The target is the Type I restriction enzyme HsdR N-terminal domain-containing protein, from Bacteroidota.

Target sequence: MQKLQLPEYSFRIRKRDAGDLIFDEFRHRWVALTPEEWVRQHFLKYLSDEKKCPPSLMAVEKKVEINELQQRFDLLVYDRSGNPLMVAEFKAPHISVTQAVFDQALRYNSVLRAPYFLISNGFNHFICRIDYLNRLTSYLREIPSFDDMVAWATPE
Starting binder sequence: SEEAKEAREFLSGENPSLGSYFFVFFQLDQFVSEEDFDKLQKILTKALFGSPKERKKYQKEFIEVVKDNKEFKDYIKNN

The two are predicted to dock like this:
């Protein structure tokens, strides 16, 4: 599999004639190993291992009803109160992160209103923080830890 | 590249989407001063929280900040 601009992790991979499978530790099942899934699985491990996001608060490919329509998010991270904290969209490494990708992510988040959104193809990682109360946006050069994201999003 | 093509389209004044602001803004990160970066973030914020009909106005403000950035222009020209 292709090396990404992320830490290397060990994955459980099952080779098959019909296509390889990767074990998803967050959904607790084998899923098709595609280039996009390779990126997603790296980010799931990165967020849990390095940024200390609790796995139980990381919803992979979550369907959420927004305005009576079902929307599916590649990853939705919740805070401990059940509020959306971060929305993430992943693309295969050969797919450029284009304005259309940002349009999609921003459209979904305009209703969900998570304070953080992340877009990545495994080589280019884009993270933004939105302060809905003060109407401010910030580009972040690093993904903050879970605790830092929660602390910023829920000021005392 | 597709990134450079989309940046050229935005900078030419084509009808902007909200995603095009974020996309071009992230391409500019390595090319702009902290002062210009702060200006661009403010314009991005106006586009995010403003009306869709004002996006062309904010696009013009955005372009004005970066119009003299030779490194970025070379980047999008050469890619």
């Amino acid at each position: 599999m292709q090396k990404l601009q992320l830490p290397e992790y060990s994955f459980r991979i099952r080779k098959r004639d019909a296509g390889d499978l990767i074990f998803d530790e967050f959904r607790h099942r084998w899923v098709a190993l595609t280039p996009e899934e390779w990126v997603r699985q790296h980010f799931l491990k990165y967020l849990s291992d390095e940024k200390k996001c609790p796995p139980s608060l990381m919803a992979v490919e979550k369907k959420v009803e927004i305005n009576e329509l079902q929307q599916r998010f590649d990853l939705l991270v919740y805070d401990r109160s059940g509020n959306p904290l971060m929305v993430a969209e992943f693309k295969a490494p050969h797919i450029s992160v284009t304005q259309a990708v940002f349009d999609q992510a921003l459209r979904y988040n305009s209703v969900l209103r998570a304070p953080y959104f992340l877009i990545s193809n495994g080589f280019n990682h884009f993270i933004c923080r939105i302060d809905y109360l003060n109407r401010l946006t910030s580009y972040l050069r690093e993904i903050p830890s879970f605790d830092d994201m929660v602390a910023w999003a829920t000021p005392e | 590249s597709e990134e450079a093509k989309e940046a050229r389209e935005f900078l030419s004044g084509e009808n902007p989407s909200l995603g095009s602001y974020f996309f071009v803004f992230f391409q500019l990160d390595q090319f702009v001063s902290e002062e210009d970066f702060d200006k661009l973030q403010k314009i991005l914020t106006k586009a995010l929280f403003g009306s869709p009909k004002e996006r062309k106005k904010y696009q013009k403000e955005f372009i004005e900040v970066v119009k003299d950035n030779k490194e970025f222009k070379d980047y999008i020209k050469n890619n």

Every structure described here, and every gain, loss or null result, is a computational estimate; nothing has been measured.

Trial 1 applies Q41A/T45E to the starting design, which serves as the first baseline. By the model, the variant is less likely to bind, so the baseline stays. Both residues sit on the binder's third helix. In the baseline, the Q41 side chain hydrogen-bonds to the backbone of target Y139, while T45 packs against target L136 and hydrogen-bonds to T137, including its backbone. The variant has no reliable predicted pose, so its own contacts cannot be read. A likely reason for the drop is that alanine cannot replace the glutamine's hydrogen bond, and that glutamate brings a larger, charged group to a spot beside a leucine. The pair does not show which swap matters more.

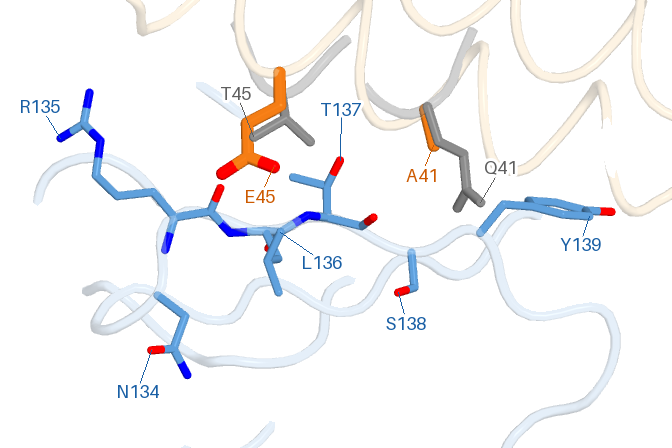
Close-up of Q41A/T45E, laid onto the earlier design's pose, with the old side chains in gray, the new ones in orange and target residues N134, R135, L136, T137, S138 and Y139 in blue. Only one of the repeated predictions is pictured each time, with dashes for its possible hydrogen bonds; the text follows the consensus of the predictions, so the two can differ.

Trial 2 tests E2M/E6N, two swaps on the first helix. The model rates this version less likely to bind than the baseline, which is kept. In the baseline, E2 rests against target T98, and E6 touches T98 and Q99 while its side chain hydrogen-bonds to the backbone of Q99. The variant's pose is too uncertain to say what replaces these contacts. Asparagine is polar but shorter than glutamate, so it may not keep the bond to Q99; methionine gives up a charge at the neighbouring contact. The two effects cannot be separated here.

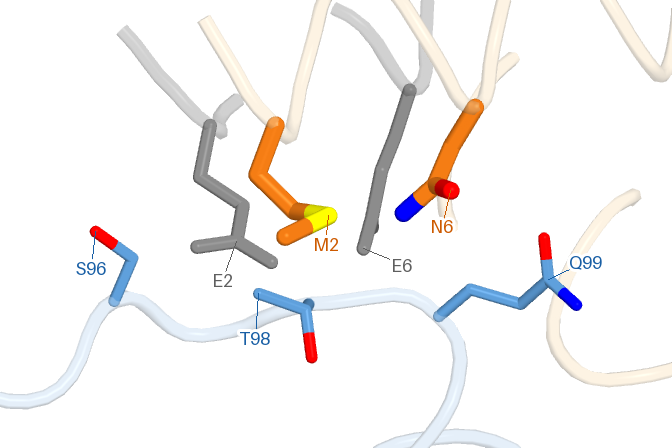
Close-up of E2M/E6N, with target residues S96, T98 and Q99.

Trial 3 makes the swaps F23L/L48F, one on the second helix and one on the third. The result is far more likely to bind, by the model, and it becomes the new baseline. F23 lies against target V97, T98, Q99 and F102; the smaller L23 keeps all of these except V97. At position 48, leucine and phenylalanine both pack on target I130 and T137. Nearby, binder F22 gains a contact with F126 and F26 gains one with N124, while F26 lets go of F102 and F49 of I130. The larger aromatic ring at 48 may fill its apolar surroundings better, but with both swaps made together the credit stays shared.

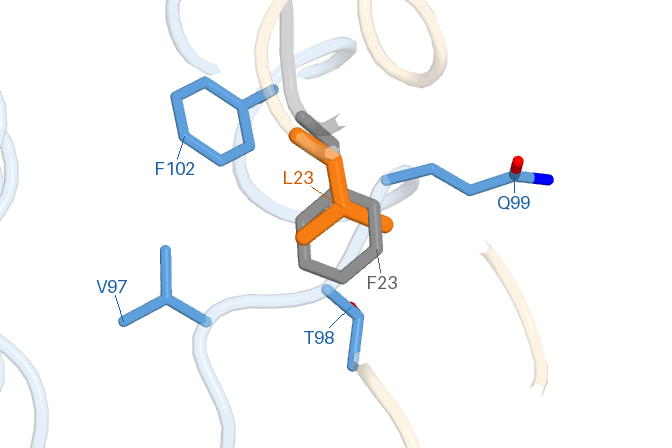
Close-up of F23L, with target residues V97, T98, Q99 and F102.

Trial 4 brings S17N/F49E to the new baseline. This variant is far less likely to bind, by the model, and is set aside. S17, in the loop before the second helix, hydrogen-bonds to target D103. F49, at the end of the third helix, packs on target Y132, R135 and L136, and its backbone hydrogen-bonds to R135. No dependable pose is predicted for the variant. The likelier source of harm is F49E, since it trades a large aromatic side chain for a charged one where the baseline packs against Y132 and L136. S17N is never tried alone, so its share is unknown.

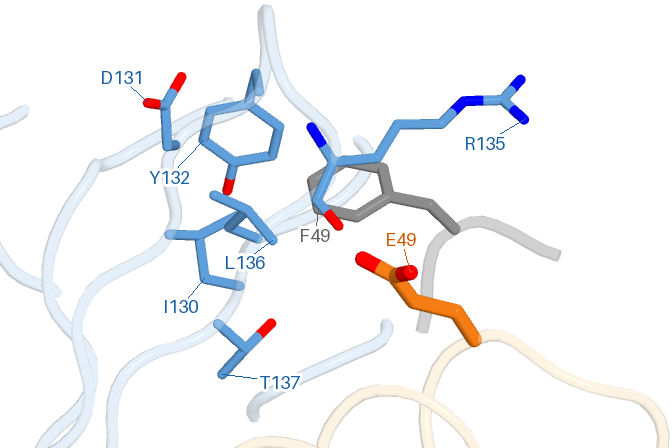
Close-up of F49E, with target residues I130, D131, Y132, R135, L136 and T137.

Trial 5 carries the swaps E3T/F37D. Again the model finds the variant far less likely to bind, and the baseline does not change. E3, on the first helix, packs on target S96 and hydrogen-bonds to S96 and to the backbone of V97. F37, on the third helix, packs on target Y139 and R141. Where the new side chains settle is unclear, because the predicted pose is not trustworthy. Aspartate is small and charged, so it probably cannot replace the aromatic packing of F37 on Y139. Threonine also lacks the charge and length of E3, and the pair leaves the two losses tangled.

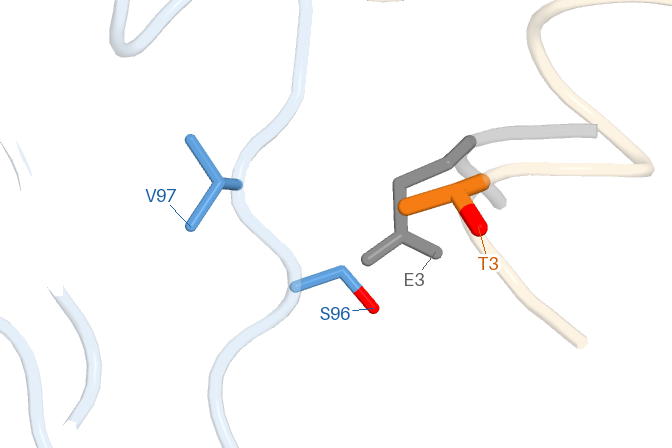
Close-up of E3T, laid onto the earlier design's pose, with target residues S96 and V97.

Trial 6 swaps L23F/F25L, both on the second helix. The variant is about as likely to bind as the baseline, by the model, and is not carried forward. F23, the residue of the starting design, regains its contact with target V97 while still packing on T98, Q99 and F102. Meanwhile F25, which packs on target Y139, becomes a leucine that only grazes it. Position 23 therefore seems to accept either leucine or phenylalanine, though a small gain at one position could be hiding a small loss at the other.

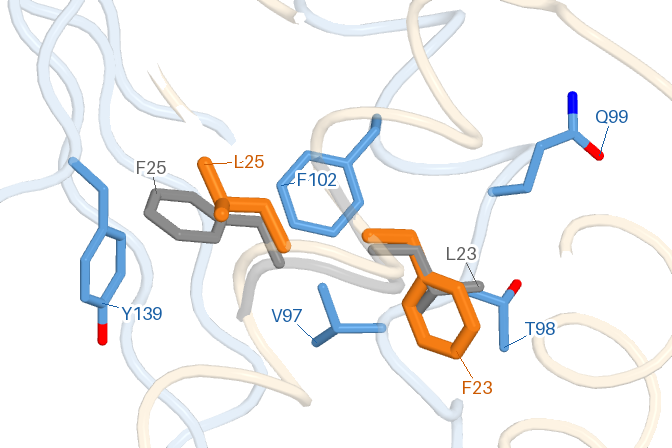
Close-up of L23F/F25L, with target residues V97, T98, Q99, F102 and Y139.

Trial 7 is a single swap, E3V. It makes the design more likely to bind, by the model, and the variant becomes the baseline. The glutamate's hydrogen bonds to target S96 and to the backbone of V97 disappear, and V3 makes only slight contact with S96, V97 and T98. Elsewhere, binder F48 picks up a contact with target L106. The local contacts do not explain the gain, since more is lost than made at position 3. One possibility is that a small apolar side chain suits the edge near V97 better than a charged one.

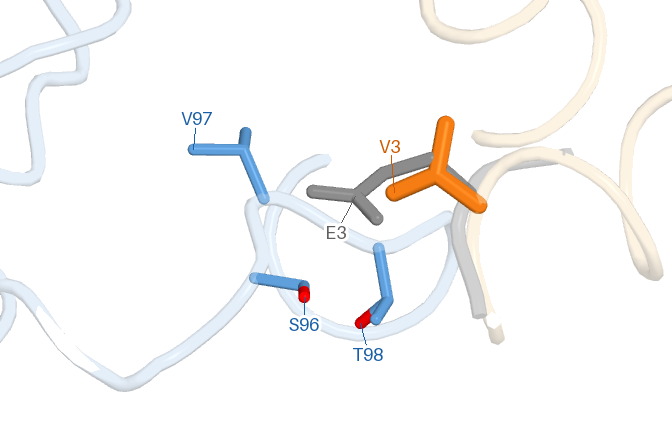
Close-up of E3V, with target residues S96, V97 and T98.

Trial 8 is D29K, on the second helix. By the model, the variant is neither more nor less likely to bind to any clear degree, and the baseline stands. D29 packs on target Y139 and R141 and forms a salt bridge with R141. K29 still packs on Y139 but has the same charge as the arginine, so the bridge is gone. Binder E34 keeps its own salt bridge to R141, which may be why the loss costs so little. A few packing contacts made by S20, F22 and F37 also drop out, and V3 now packs on T98.

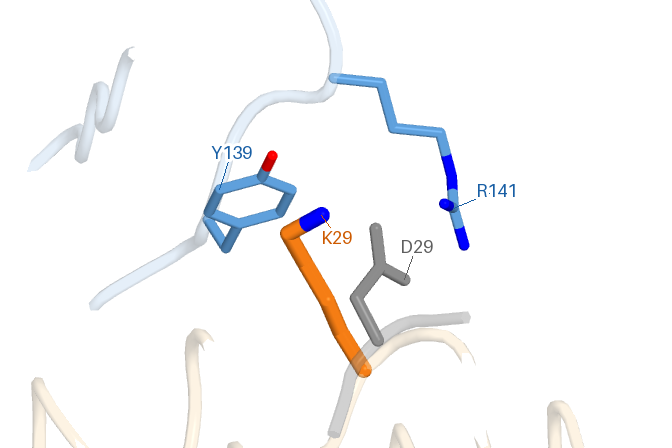
Close-up of D29K, with target residues Y139 and R141.

Trial 9 combines V3Y/L23F. The variant comes out far less likely to bind, by the model, and the baseline is retained. On paper the contacts look richer: Y3 packs on target S96 and V97 and hydrogen-bonds to N124 and to the backbone of V97, while F23 adds V97 to its neighbours. Against this, E2 loses T98 and F48 loses L106. These changes do not account for so large a drop. Because L23F did no visible harm alongside F25L in trial 6, suspicion falls on the bulky tyrosine at position 3, though no trial isolates it.

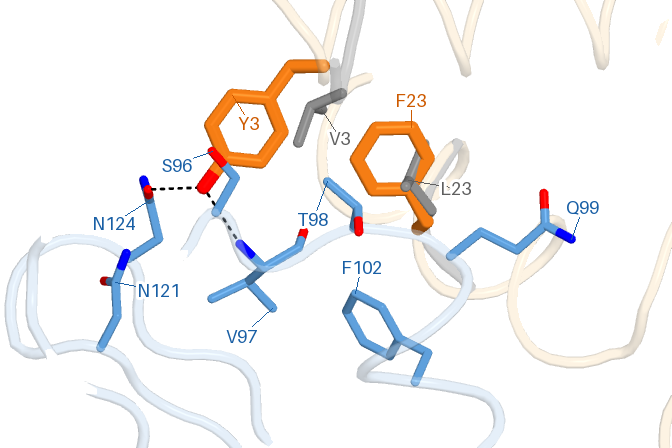
Close-up of V3Y/L23F, with target residues S96, V97, T98, Q99, F102, N121 and N124.

Trial 10 pairs L18I/D29K. The outcome is a variant less likely to bind, by the model, so nothing is carried forward. L18, at the start of the second helix, barely reaches target D103 and L106; I18 packs on L106. K29 keeps Y139 but loses the salt bridge with R141, and this time E34 loses its bridge to R141 as well. D29K alone was neutral in trial 8, so the extra cost appears only when L18I is present. Losing both charge pairs with R141 may contribute, but that remains an inference.

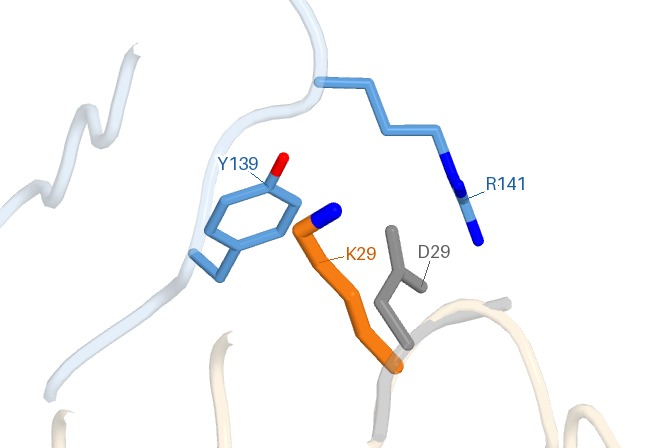
Close-up of D29K, with target residues Y139 and R141.

Trial 11 is S20H, on the second helix. It leaves the design about equally likely to bind, by the model, and the baseline remains. Both the serine and the histidine pack on target Q99. Away from the swap, D29 loses its packing on Y139 and F37 its packing on R141. The larger, polar histidine seems to be tolerated beside the polar glutamine without bringing a clear benefit of its own.

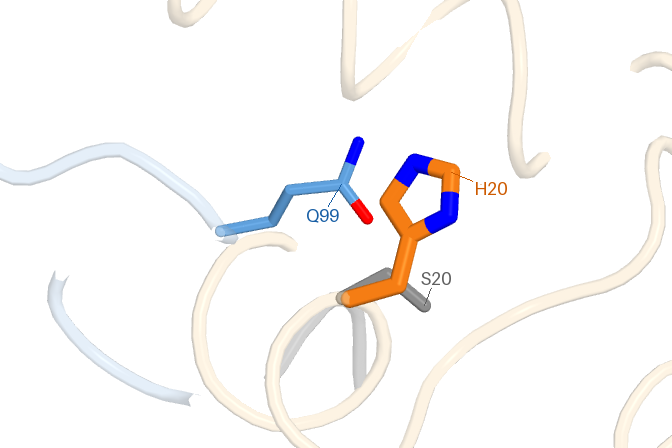
Close-up of S20H, with target residue Q99.

Trial 12 tests Q41A by itself. The variant is far less likely to bind, by the model, and the baseline is unchanged. Q41 packs on target S138, and its side chain hydrogen-bonds to the backbone of Y139. Alanine is small and its side chain cannot form hydrogen bonds, so the loss of that bond is the probable reason. The variant's pose is too uncertain to show what else shifts. Since this swap stands alone, the predicted cost belongs to position 41.

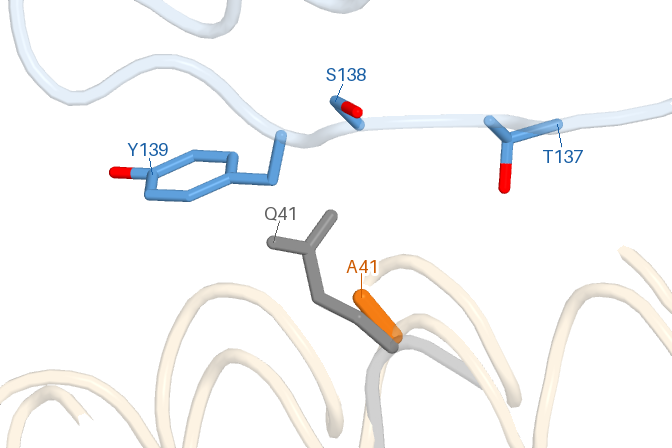
Close-up of Q41A, laid onto the earlier design's pose, with target residues T137, S138 and Y139.

Trial 13 is E34K, at the start of the third helix. Binding is about as likely as before, by the model, and the baseline holds. E34 forms a salt bridge with target R141; K34, with its positive charge, has no lasting contact with the target. F37 also stops packing on R141. D29 still bridges to R141 in this variant, which may cushion the loss, much as E34 may have done in trial 8.

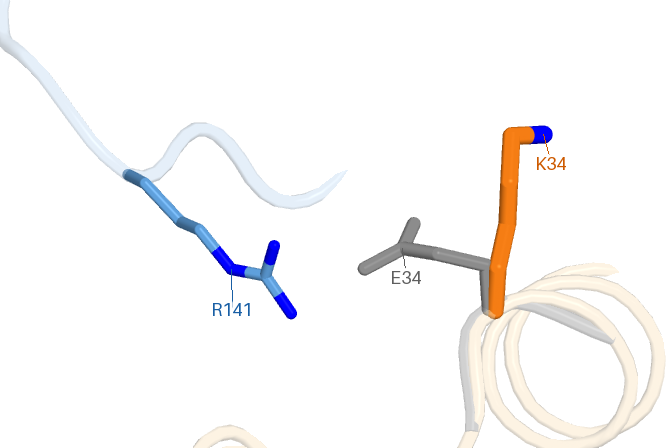
Close-up of E34K, with target residue R141.

Trial 14 swaps S20L/D29P. This version is less likely to bind, by the model, and is dropped. L20 still packs on target Q99, and P29 still packs on Y139, but the salt bridge from position 29 to R141 is lost, and so is the one from E34. S17 exchanges its hydrogen bond to D103 for one to Q99, F26 loses N124, and Q41 gains T137. Proline is poorly suited to the middle of a helix, which makes D29P a plausible culprit, but S20L cannot be cleared.

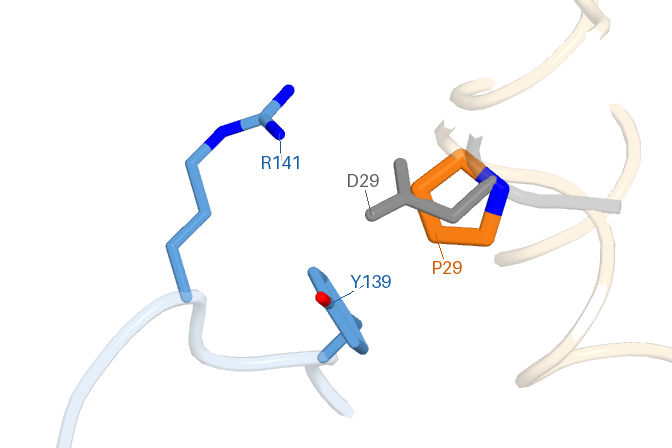
Close-up of D29P, with target residues Y139 and R141.

Trial 15 brings in V3E/L23A. The model makes it far less likely to bind, and the baseline carries on. V3E restores the residue that trial 7 replaced, and L23A removes most of a side chain that packs on target T98, Q99 and F102. No reliable pose is available for the variant. Alanine is probably too small to fill the space that leucine or phenylalanine occupies, and the return of glutamate may add to the cost.

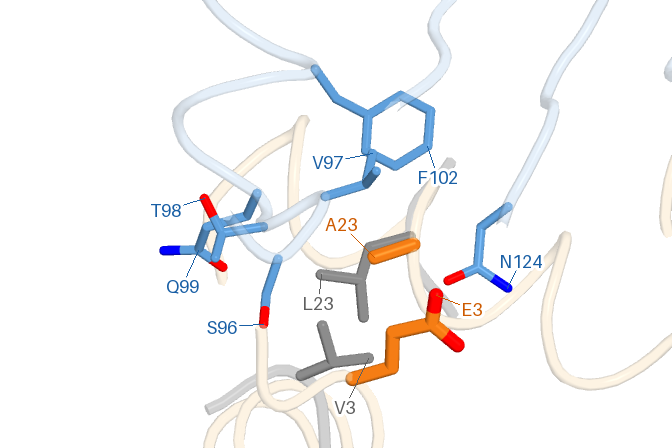
Close-up of V3E/L23A, laid onto the earlier design's pose, with target residues S96, V97, T98, Q99, F102 and N124.

Trial 16 applies E6K/T45E. Here too the variant is far less likely to bind, by the model, leaving the baseline in place. E6 packs on target Q99 and hydrogen-bonds to its backbone; T45 packs on L136 and hydrogen-bonds to T137 and its backbone. The variant's contacts cannot be read with confidence. E6K reverses a charge, and T45E again sets a charged side chain beside L136. T45E has now fared badly in two different pairs, which strengthens the case against it without proving it.

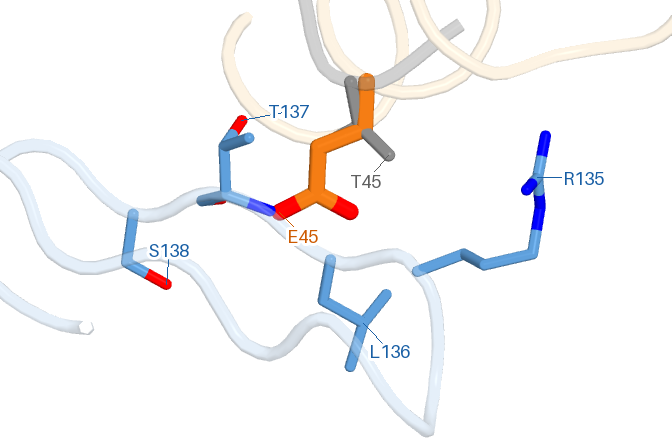
Close-up of T45E, laid onto the earlier design's pose, with target residues R135, L136, T137 and S138.

Trial 17 joins L23Y/Q41L. By the model, the outcome is a design far less likely to bind, and the baseline survives. Y23 packs on target V97, T98, Q99 and F102, so contact there is not lost. L41, however, only skims T137, S138 and Y139, and the hydrogen bond to the backbone of Y139 is gone. Leucine is close to glutamine in size but cannot form that bond with its side chain, which fits the result of Q41A in trial 12. Any effect of the tyrosine is unresolved.

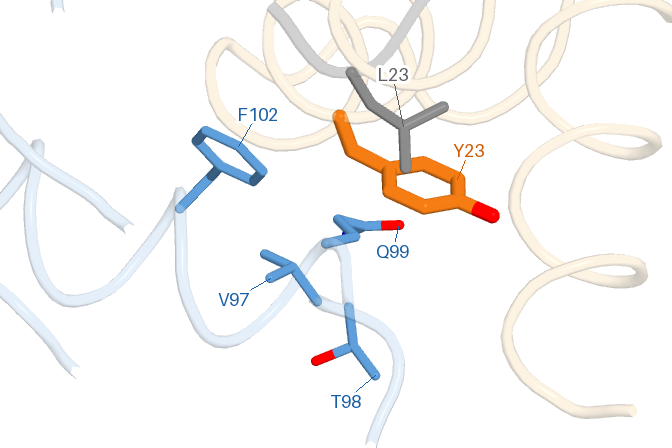
Close-up of L23Y, with target residues V97, T98, Q99 and F102.

Trial 18 makes the swaps S20H/Y21L on the second helix. The variant is more likely to bind, by the model, and replaces the baseline. H20 packs on target Q99 and now hydrogen-bonds to it; S17 also gains a hydrogen bond to Q99, and L18 packs on L106. F22 loses C128, D29 loses its packing on Y139, and F37 loses R141. S20H alone was neutral in trial 11, so the gain depends on Y21L being present. Neither Y21 nor L21 has a steady contact with the target, so the contacts do not explain how.

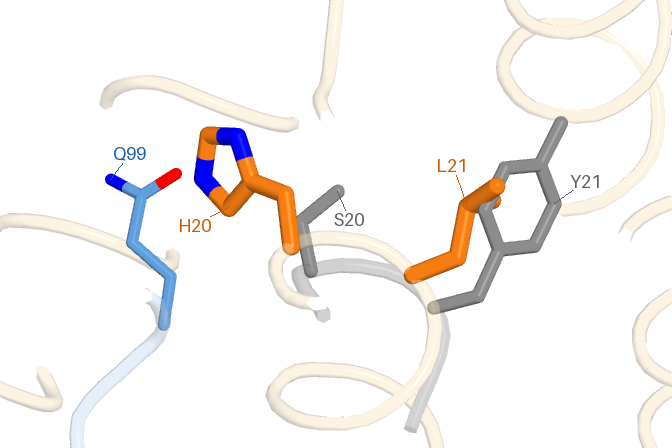
Close-up of S20H/Y21L, with target residue Q99.

The design from trial 18 is the overall best. It differs from the start by E3V/S20H/Y21L/F23L/L48F and is far more likely to bind than the start, by the model.

Final binder sequence: SEVAKEAREFLSGENPSLGHLFLVFFQLDQFVSEEDFDKLQKILTKAFFGSPKERKKYQKEFIEVVKDNKEFKDYIKNN

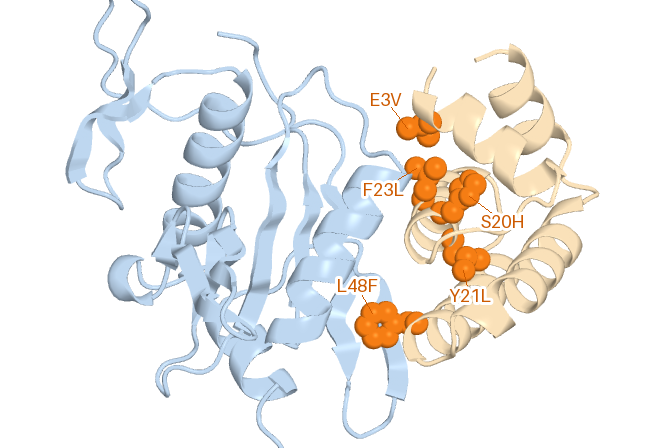
The whole final complex, with the target in pale blue, the binder in pale orange and the side chains that differ from the start as orange spheres.

Taken together, the predictions favor a binder that meets this target with apolar side chains on its second and third helices, supported by a few well-placed polar ones. Position 23 needs a medium or large apolar side chain to cover target T98, Q99 and F102: leucine and phenylalanine both seem to serve, while alanine did badly in a pair. Phenylalanine at 48, facing L106, I130 and T137, belongs to the best design, though its gain came together with F23L. The aromatic residues at 37 and 49 are best kept, since the acidic swaps at each fell in pairs with large losses.

The clearest polar need is glutamine at 41, whose side chain hydrogen-bonds to the backbone of Y139; alanine alone was costly there, and leucine failed in a pair. Threonine at 45, beside L136 and T137, and glutamate at 6, bonded to the backbone of Q99, also look worth keeping, though their swaps were never tested alone. At position 3, small, apolar valine is favored over glutamate, and tyrosine is a risk.

Around R141, the acidic residues at 29 and 34 look individually replaceable: a lysine at either one was neutral. Both variants that lost the two salt bridges together fared worse, but each carried a second swap, so keeping at least one is a cautious choice rather than a proven rule. Histidine at 20 is tolerated, and leucine at 21 helps in its company for reasons the contacts do not show. What to avoid, above all, is placing charge where the binder packs against apolar or aromatic residues, or giving up the hydrogen bond from position 41.